Biochemist: A tryptophan on one of the target's strands stands out in this site, along with a phenylalanine and a proline. The target is the small subunit of nitrite reductase (NAD(P)H) from Micrococcales.

Its sequence is: MATAVLERLISAPTDGAQGAWREICPLDELEPLWGEAALLHGAQIALVRLPDDRVLAVDHWDPRAQANVMARGIVGSAEGRTTLASPIYKQVYDLETGECVSEPGPPLTTYPVRVASGQVQVFL

The starting minibinder, 64 residues long, is: SPFFEEYPLNEKTLEYFRKTSKPIYEVFKELEKVEGNGAFLARFEDKKFLVVLDEGIVYYRNLN

Backbone model:
């Protein structure tokens, strides 16, 4: 009998606060294919709006460079995946899963994103 | 699909998916064990989903 497997994306806050959908900005403030950094409830997040108006969110922290730089990376595509390349060392991440696809290495944390009533919301 | 599907995590929804989608049904069954809110990558066999549980509402999106 097969069962589903859940892998939690984000650790629960240490103070017992619950994750929630949190508003960041109107969708119209994001330029497609241009990364924007946001500080939201203590997390620095890189946001990327795609041409089809999906918005993807990953950690701004580049674990290889050990710096908050990912929003300045280059958005691209590889083998059907939407990608973000580090502006420092050029390693490439899948923006949907956070997986590093160009070399072995730790993934970026990803954050669920939705657009509701014209507002970008991130779950964290 | 670029948008989340939304369903309450309750017996009525579980009954619906038991009849219509085994992968989603199994994901909801595992979500019943979760305390509080959360965001997950969920897998059942070859199916993958991005899942959010927020105050008793499940938001999910197929990743493949």
């Amino acid at each position: 009998m097969a069962t589903a497997v859940l892998e939690r994306l984000i650790s629960a806050p240490t103070d017992g606060a619950q994750g929630a959908w949190r508003e960041i900005c109107p969708l119209d403030e994001l330029e497609p294919l241009w990364g924007e950094a946001a500080l939201l409830h203590g997390a620095q997040i890189a946001l990327v709006r795609l041409p089809d108006d999906r918005v993807l969110a990953v950690d701004h922290w580049d674990p290889r460079a050990q710096a908050n730089v990912m929003a300045r990376g280059i958005v691209g595509s590889a083998e059907g995946r939407t990608t973000l390349a580090s502006p420092i060392y050029k390693q490439v991440y899948d923006l949907e899963t956070g997986e590093c696809v160009s070399e072995p290495g730790p993934p970026l944390t990803t954050y669920p994103v939705r657009v509701a009533s014209g507002q970008v919301q991130v779950f964290l | 699909s670029p948008f989340f599907e939304e369903y309450p995590l309750n017996e009525k929804t579980l009954e619906y998916f038991r009849k219509t989608s085994k992968p989603i049904y199994e994901v909801f069954k595992e979500l019943e064990k979760v305390e509080g809110n959360g965001a997950f990558l969920a897998r059942f066999e070859d199916k993958k989903f991005l899942v959010v549980l927020d105050e008793g509402i499940v938001y999910y999106r197929n990743l493949n």

How do they meet?

Structural biologist: All structures and binding effects here are inferred by computation, not measured. The binder's second strand pairs with the target's N-terminal segment, with binder Ala39, Leu41 and Arg43 making backbone hydrogen bonds to target Leu9, Glu7 and Val5. Its third strand covers that tryptophan, Trp21, and target Pro112 and Phe123. Each variant is built on and compared with the incumbent, the best design so far.

Biochemist: What do P2K and K48I do together?

Structural biologist: Binder Pro2, in a loop, rests against target Arg54, while Lys48 on the binder's third strand has no steady partner. The variant ranks higher and becomes the incumbent. Lys2 still meets Arg54, Ile48 has no lasting contact, and binder Leu63 now reaches target Glu96. That may help, but neither edit can be credited alone.

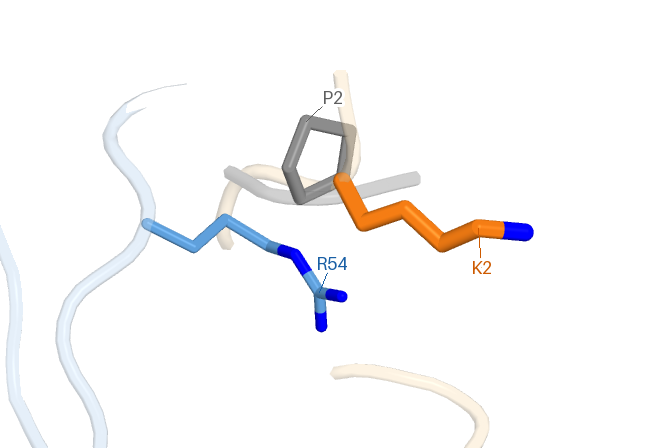
P2K beside target Arg54, with the old side chain gray, the new one orange and target residues blue. Throughout, dashed lines are the polar contacts of just the one model drawn; some don't hold up in repeat predictions, and the text doesn't count them.

Biochemist: And F3Y with F40W?

Structural biologist: The binder's loop residue Phe3 has no stable contact, and its second-strand Phe40 lies across target Leu6, Glu7 and Arg8. Predicted affinity rises, so both edits stay. Tyr3 hydrogen-bonds to the backbone of target Asp53 and touches Arg114 and Val115, while Trp40 keeps the same partners. The added hydroxyl, the broader ring or both could be responsible.

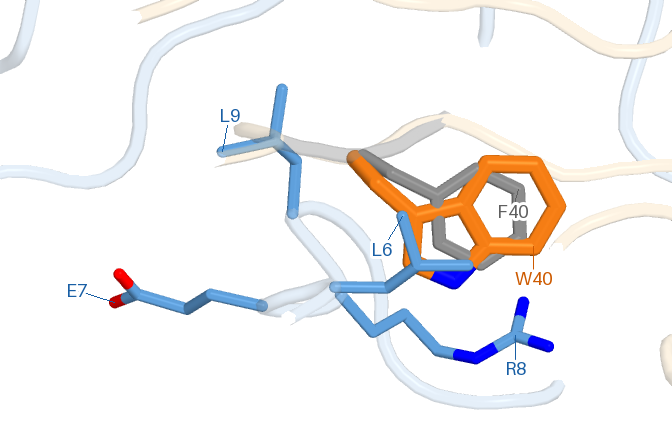
F40W against target Leu6, Glu7, Arg8 and Leu9.

Biochemist: What about L50A?

Structural biologist: Leu50, on the binder's third strand, leans on target Pro112. The edit is a predicted gain and is carried forward. Ala50 has no steady target contact, binder Tyr3 leaves target Arg114 and Val115, and binder Phe4 also leaves Arg114. Those losses don't explain the result, though a smaller side chain might let the sheet settle more comfortably.

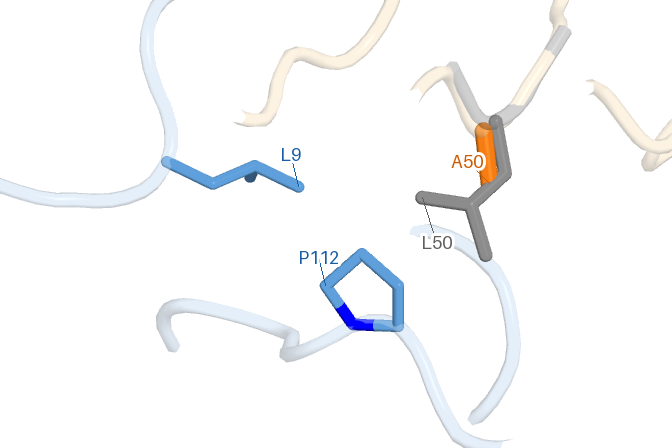
L50A near target Leu9 and Pro112.

Biochemist: How does I48V with D54K fare?

Structural biologist: In the incumbent's third strand, Ile48 now touches target Thr97, and Asp54 touches target Phe123. The variant ranks far lower, and no reliable binding arrangement emerges. Shortening one side chain may cost packing, and reversing the other's charge may be unfavorable, but the effects can't be separated.

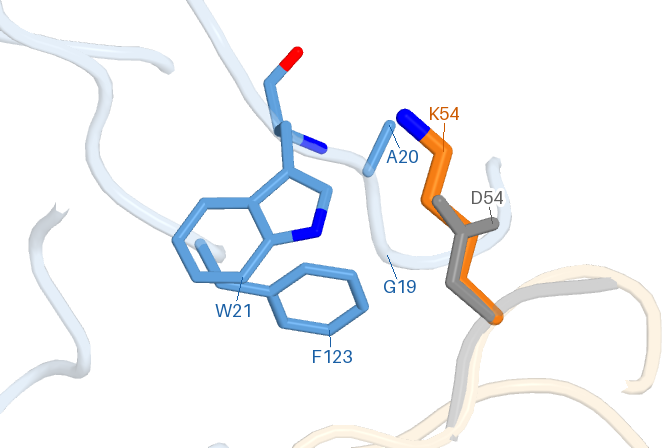
D54K near target Trp21 and Phe123, with the variant overlaid on the earlier design's pose.

Biochemist: What happens with A42M?

Structural biologist: Binder Ala42, in the pairing strand, only grazes target Val5 and Leu6. Predicted affinity falls sharply. The binder can no longer be placed with confidence, which suggests that methionine has too little room beside the paired backbones.

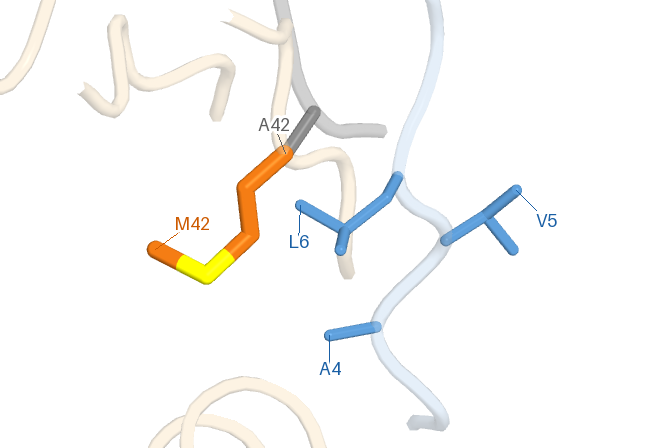
A42M beside target Ala4, Val5 and Leu6.

Biochemist: And L41P with V52L?

Structural biologist: Binder Leu41 pairs with target Glu7 and contacts Leu9 and Thr97, while binder Val52 nestles against target Trp21, Pro112 and Phe123. This is a large predicted loss, leaving the complex uncertain. Proline lacks the amide hydrogen used in strand pairing, making it a likely cause, although Leu52 might also crowd its neighbors.

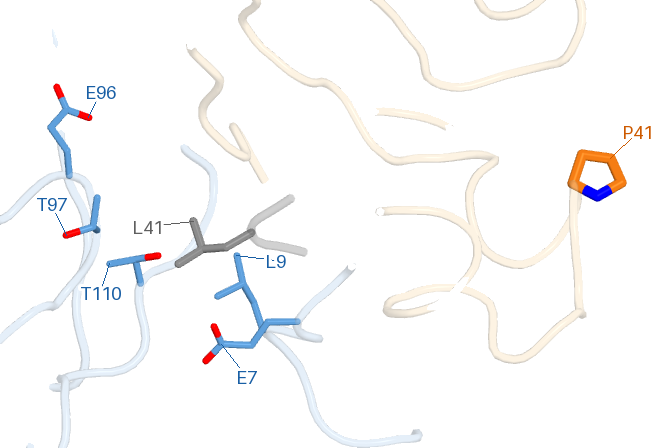
L41P near target Glu7, Leu9 and Thr97, with the variant superposed on the earlier pose.

Biochemist: What do I48Y and R61W give?

Structural biologist: Binder Ile48 touches target Thr97. Arg61, on the binder's fourth strand, forms a salt bridge with target Glu96 but sits near the like-charged target Arg54. The variant is far inferior by the score. Tyr48 has no steady partner, and Trp61 takes over target Trp21 and Pro112 from binder Phe4. Binder Tyr3 replaces Lys2 against Arg54, and binder Tyr59 hydrogen-bonds to target Arg114. The new contacts apparently don't repay the lost salt bridge and packing.

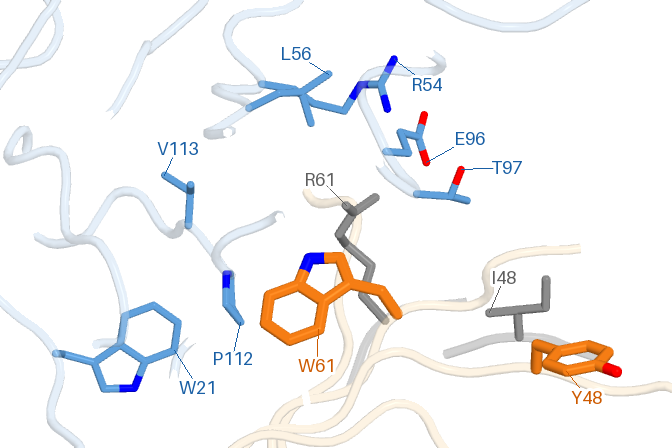
R61W and I48Y with target Trp21, Arg54, Glu96, Thr97 and Pro112.

Biochemist: How about K2I with E26D?

Structural biologist: Binder Lys2 lies against target Arg54, and Glu26, on the binder's second helix, brushes target Ala2, Thr3 and Ala4. The pair is predicted to impair binding. Both replacements keep those contacts, and binder Glu45 gains one with target Ala2, so the contacts offer no clear explanation.

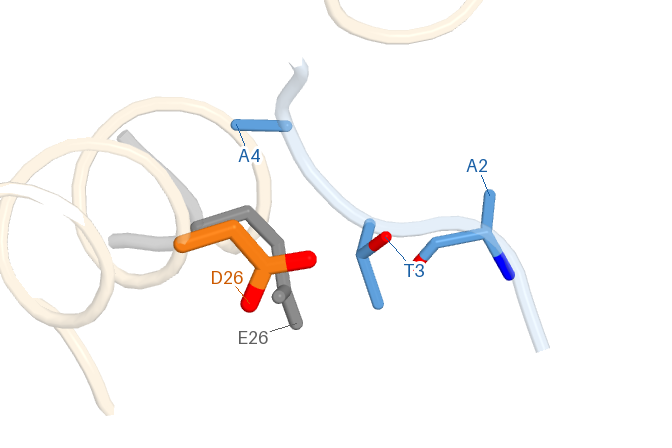
E26D beside target Ala2, Thr3 and Ala4.

Biochemist: And A39I with V52I?

Structural biologist: Besides its backbone pairing, binder Ala39 fits among target Leu9, Ile10, Pro112 and Phe123. Binder Val52 shares the last two and also meets target Trp21. The variant ranks much lower, with no dependable placement. Enlarging two residues that face one patch probably overfills it.

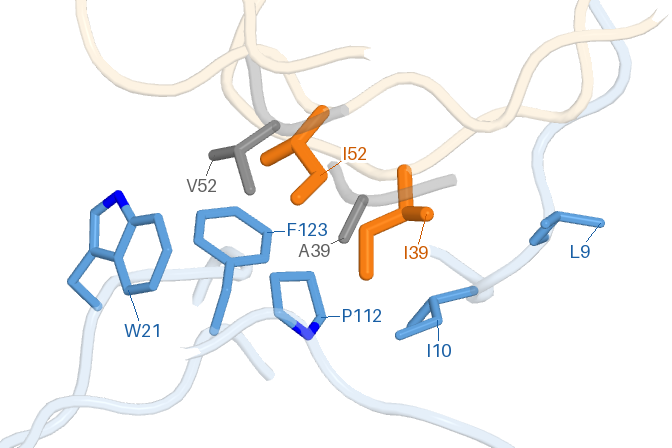
A39I and V52I among target Leu9, Ile10, Trp21, Pro112 and Phe123.

Biochemist: What comes of N37D with V52N?

Structural biologist: Asn37, in a binder loop, touches target Gln18 and Gly19 and hydrogen-bonds to the latter's backbone. Binder Val52 covers the hydrophobic patch. Predicted affinity falls steeply, and the binding geometry is unresolved. Aspartate lacks asparagine's side-chain hydrogen-bond donor, while Asn52 would put a polar amide against nonpolar rings. Either could be costly.

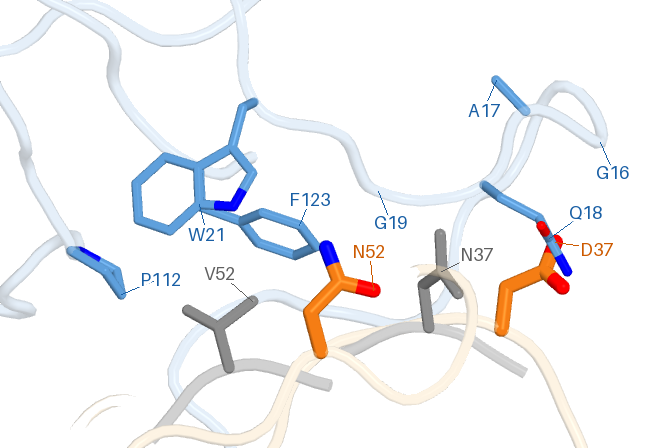
N37D and V52N near target Gln18, Gly19, Trp21 and Phe123, overlaid on the earlier pose.

Biochemist: What about F4L with A39T?

Structural biologist: The binder's loop residue Phe4 rests on target Trp21 and Pro112, and its Ala39 also meets Pro112, along with target Leu9, Ile10 and Phe123. The predicted loss is large, and no convincing complex forms. Leucine may cover the tryptophan less well, and threonine may be too bulky or polar for alanine's place.

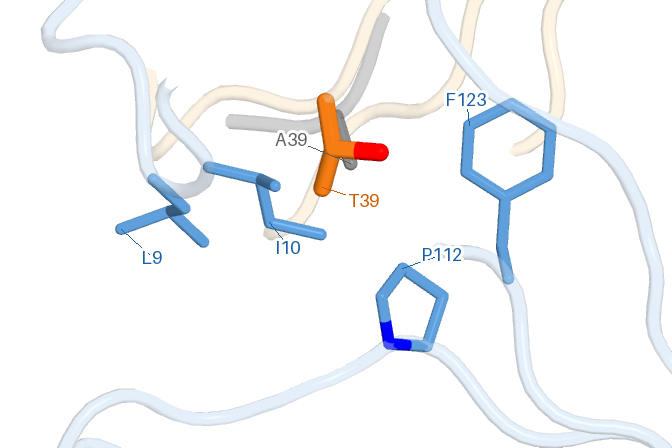
A39T among target Leu9, Ile10, Pro112 and Phe123.

Biochemist: And V27L?

Structural biologist: Val27, on the binder's second helix, just reaches target Ala4. This variant is inferior by the score. Leu27 lightly touches target Ala4 and Leu6, while binder Asn37 loses its packing against target Gly19. The longer side chain may shift how the binder sits.

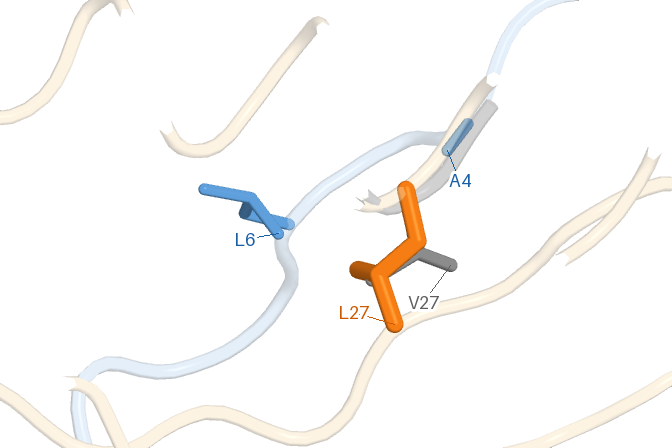
V27L beside target Ala4 and Leu6.

Biochemist: How does K2D with W40F compare?

Structural biologist: Binder Lys2 contacts target Arg54, and binder Trp40 spans target Leu6, Glu7 and Arg8. The variant ranks far lower. Asp2 makes no steady contact, despite a charge opposite to arginine's. Phe40 keeps the same partners, and binder Asn37 again loses packing on target Gly19. A smaller ring may cover the strand less well, but the change at position 2 could matter too.

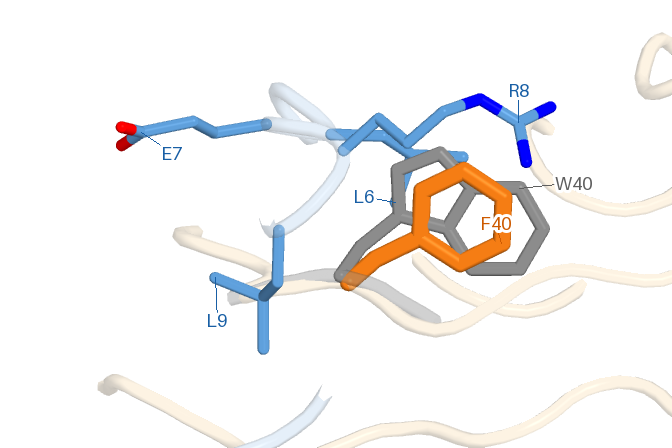
W40F along target Leu6 to Leu9, with the old binder superposed on the new pose.

Biochemist: What do L31S and R43Y do?

Structural biologist: Leu31, on the binder's second helix, presses on target Leu6, and binder Arg43 pairs with target Val5. Together the edits are predicted to impair binding severely. Tyr43 preserves the backbone bond, but Ser31 loses Leu6. Reduced hydrophobic cover is a plausible reason, though the tyrosine may contribute.

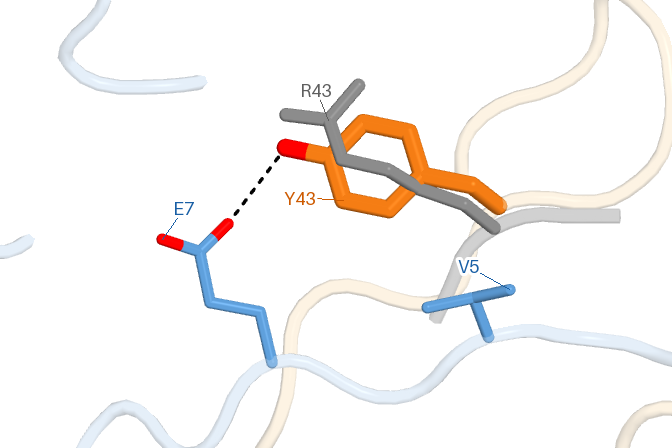
R43Y near target Val5 and Glu7.

Biochemist: And F44Y with I48V?

Structural biologist: Phe44, on the binder's pairing strand, lies over target Ala2, Thr3 and Ala4, while binder Ile48 meets target Thr97. A large predicted loss follows, with no trustworthy pose. The added hydroxyl may fit poorly, or valine may be too short. Both variants containing I48V carry another edit, so its own effect is unknown.

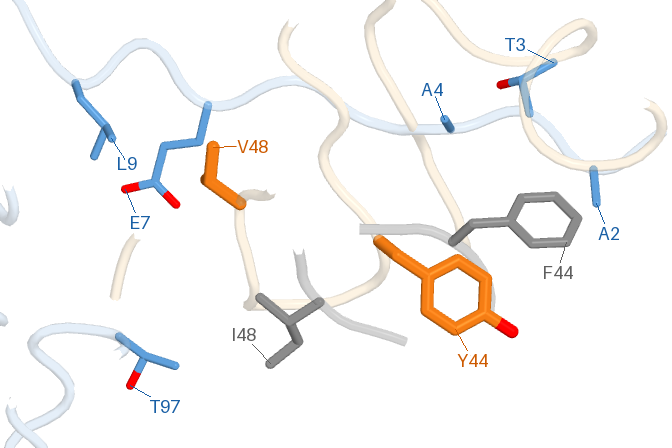
F44Y and I48V near target Ala2, Thr3, Ala4 and Thr97, overlaid on the earlier pose.

Biochemist: What happens with A42Y?

Structural biologist: Binder Ala42 has only its glancing contact with target Val5 and Leu6. The variant is far inferior by the score, and its placement is uncertain. As with methionine, excess bulk is the likely difficulty.

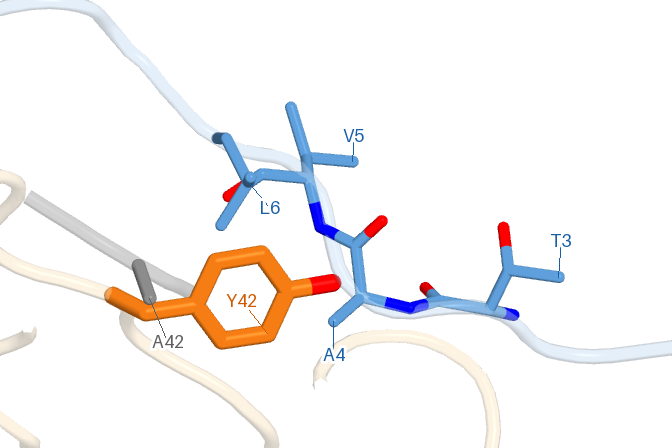
A42Y beside target Thr3 to Leu6, superposed on the earlier pose.

Biochemist: How about V27F with G38A?

Structural biologist: Binder Val27 skims target Ala4, and Gly38, in the binder's pairing strand, skims target Arg8 and Phe123. Predicted affinity falls a long way, and the interface is poorly defined. Both edits add volume, so light contact may not mean there is spare room.

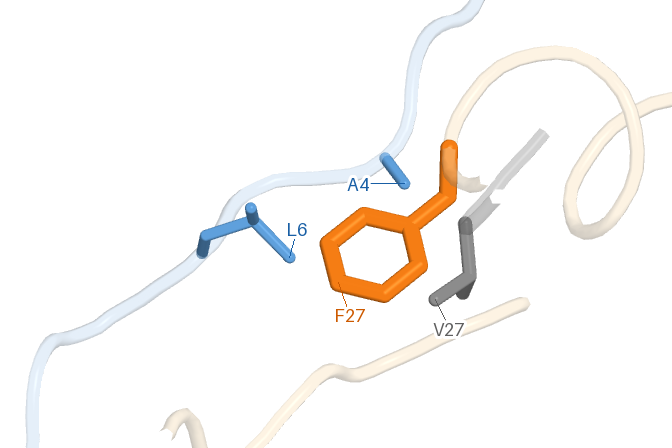
V27F near target Ala4 and Leu6, overlaid on the earlier pose.

Biochemist: And A42G?

Structural biologist: This removes the methyl group of binder Ala42, the residue lightly touching target Val5 and Leu6. The variant ranks far lower. Gly42 retains those faint contacts, so they don't explain it. Glycine's flexibility may weaken the strand, whereas methionine and tyrosine seem too large.

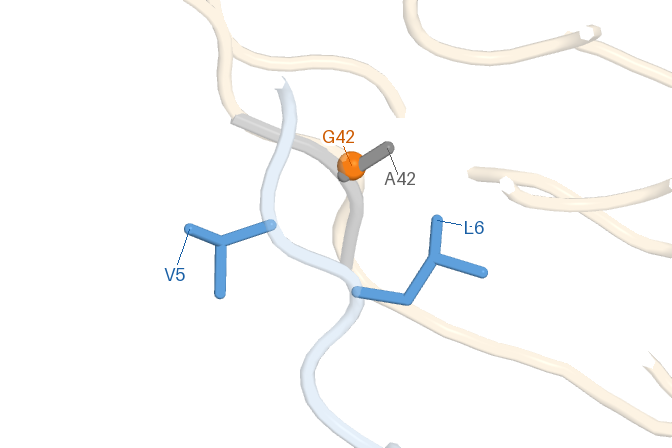
A42G beside target Val5 and Leu6.

Biochemist: Which design comes out best overall?

Structural biologist: The one carrying P2K, F3Y, F40W, K48I and L50A. It ranks far higher than the start, and its interface is confidently predicted.

Its sequence is: SKYFEEYPLNEKTLEYFRKTSKPIYEVFKELEKVEGNGAWLARFEDKIFAVVLDEGIVYYRNLN

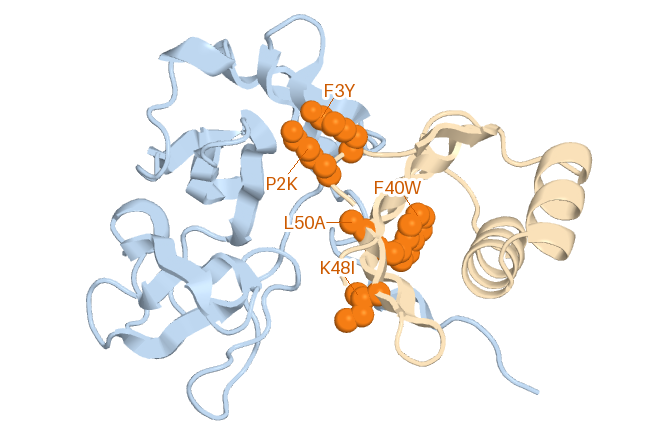
The whole final complex, with the target pale blue, the binder pale orange and side chains that differ from the start as orange spheres.

Biochemist: What does this target want from a binder?

Structural biologist: The predictions favor a strand whose positions 39, 41 and 43 pair with the target's backbone, with alanine at 39 and 42 and leucine at 41. Binder Trp40, Leu31 and Phe44 supply hydrophobic cover for the target's N-terminal segment. The target patch of Trp21, Pro112 and Phe123 appears to suit compact binder residues, Ala39 and Val52, with aromatic Phe4 and Tyr59 alongside and alanine preferred over leucine at 50. Around the edges, the favored binder keeps Lys2 on target Arg54, Asn37 bonded to target Gly19, Ile48 on target Thr97 and Arg61 bridged to target Glu96.

The clearest things to avoid are methionine, tyrosine or glycine at binder position 42 and, less strongly, leucine at 27. With less certainty, because those edits come in pairs, the predictions also disfavor proline in the pairing strand, larger or polar residues at 39 and 52, and giving up the leucine at 31 or the salt bridge at 61.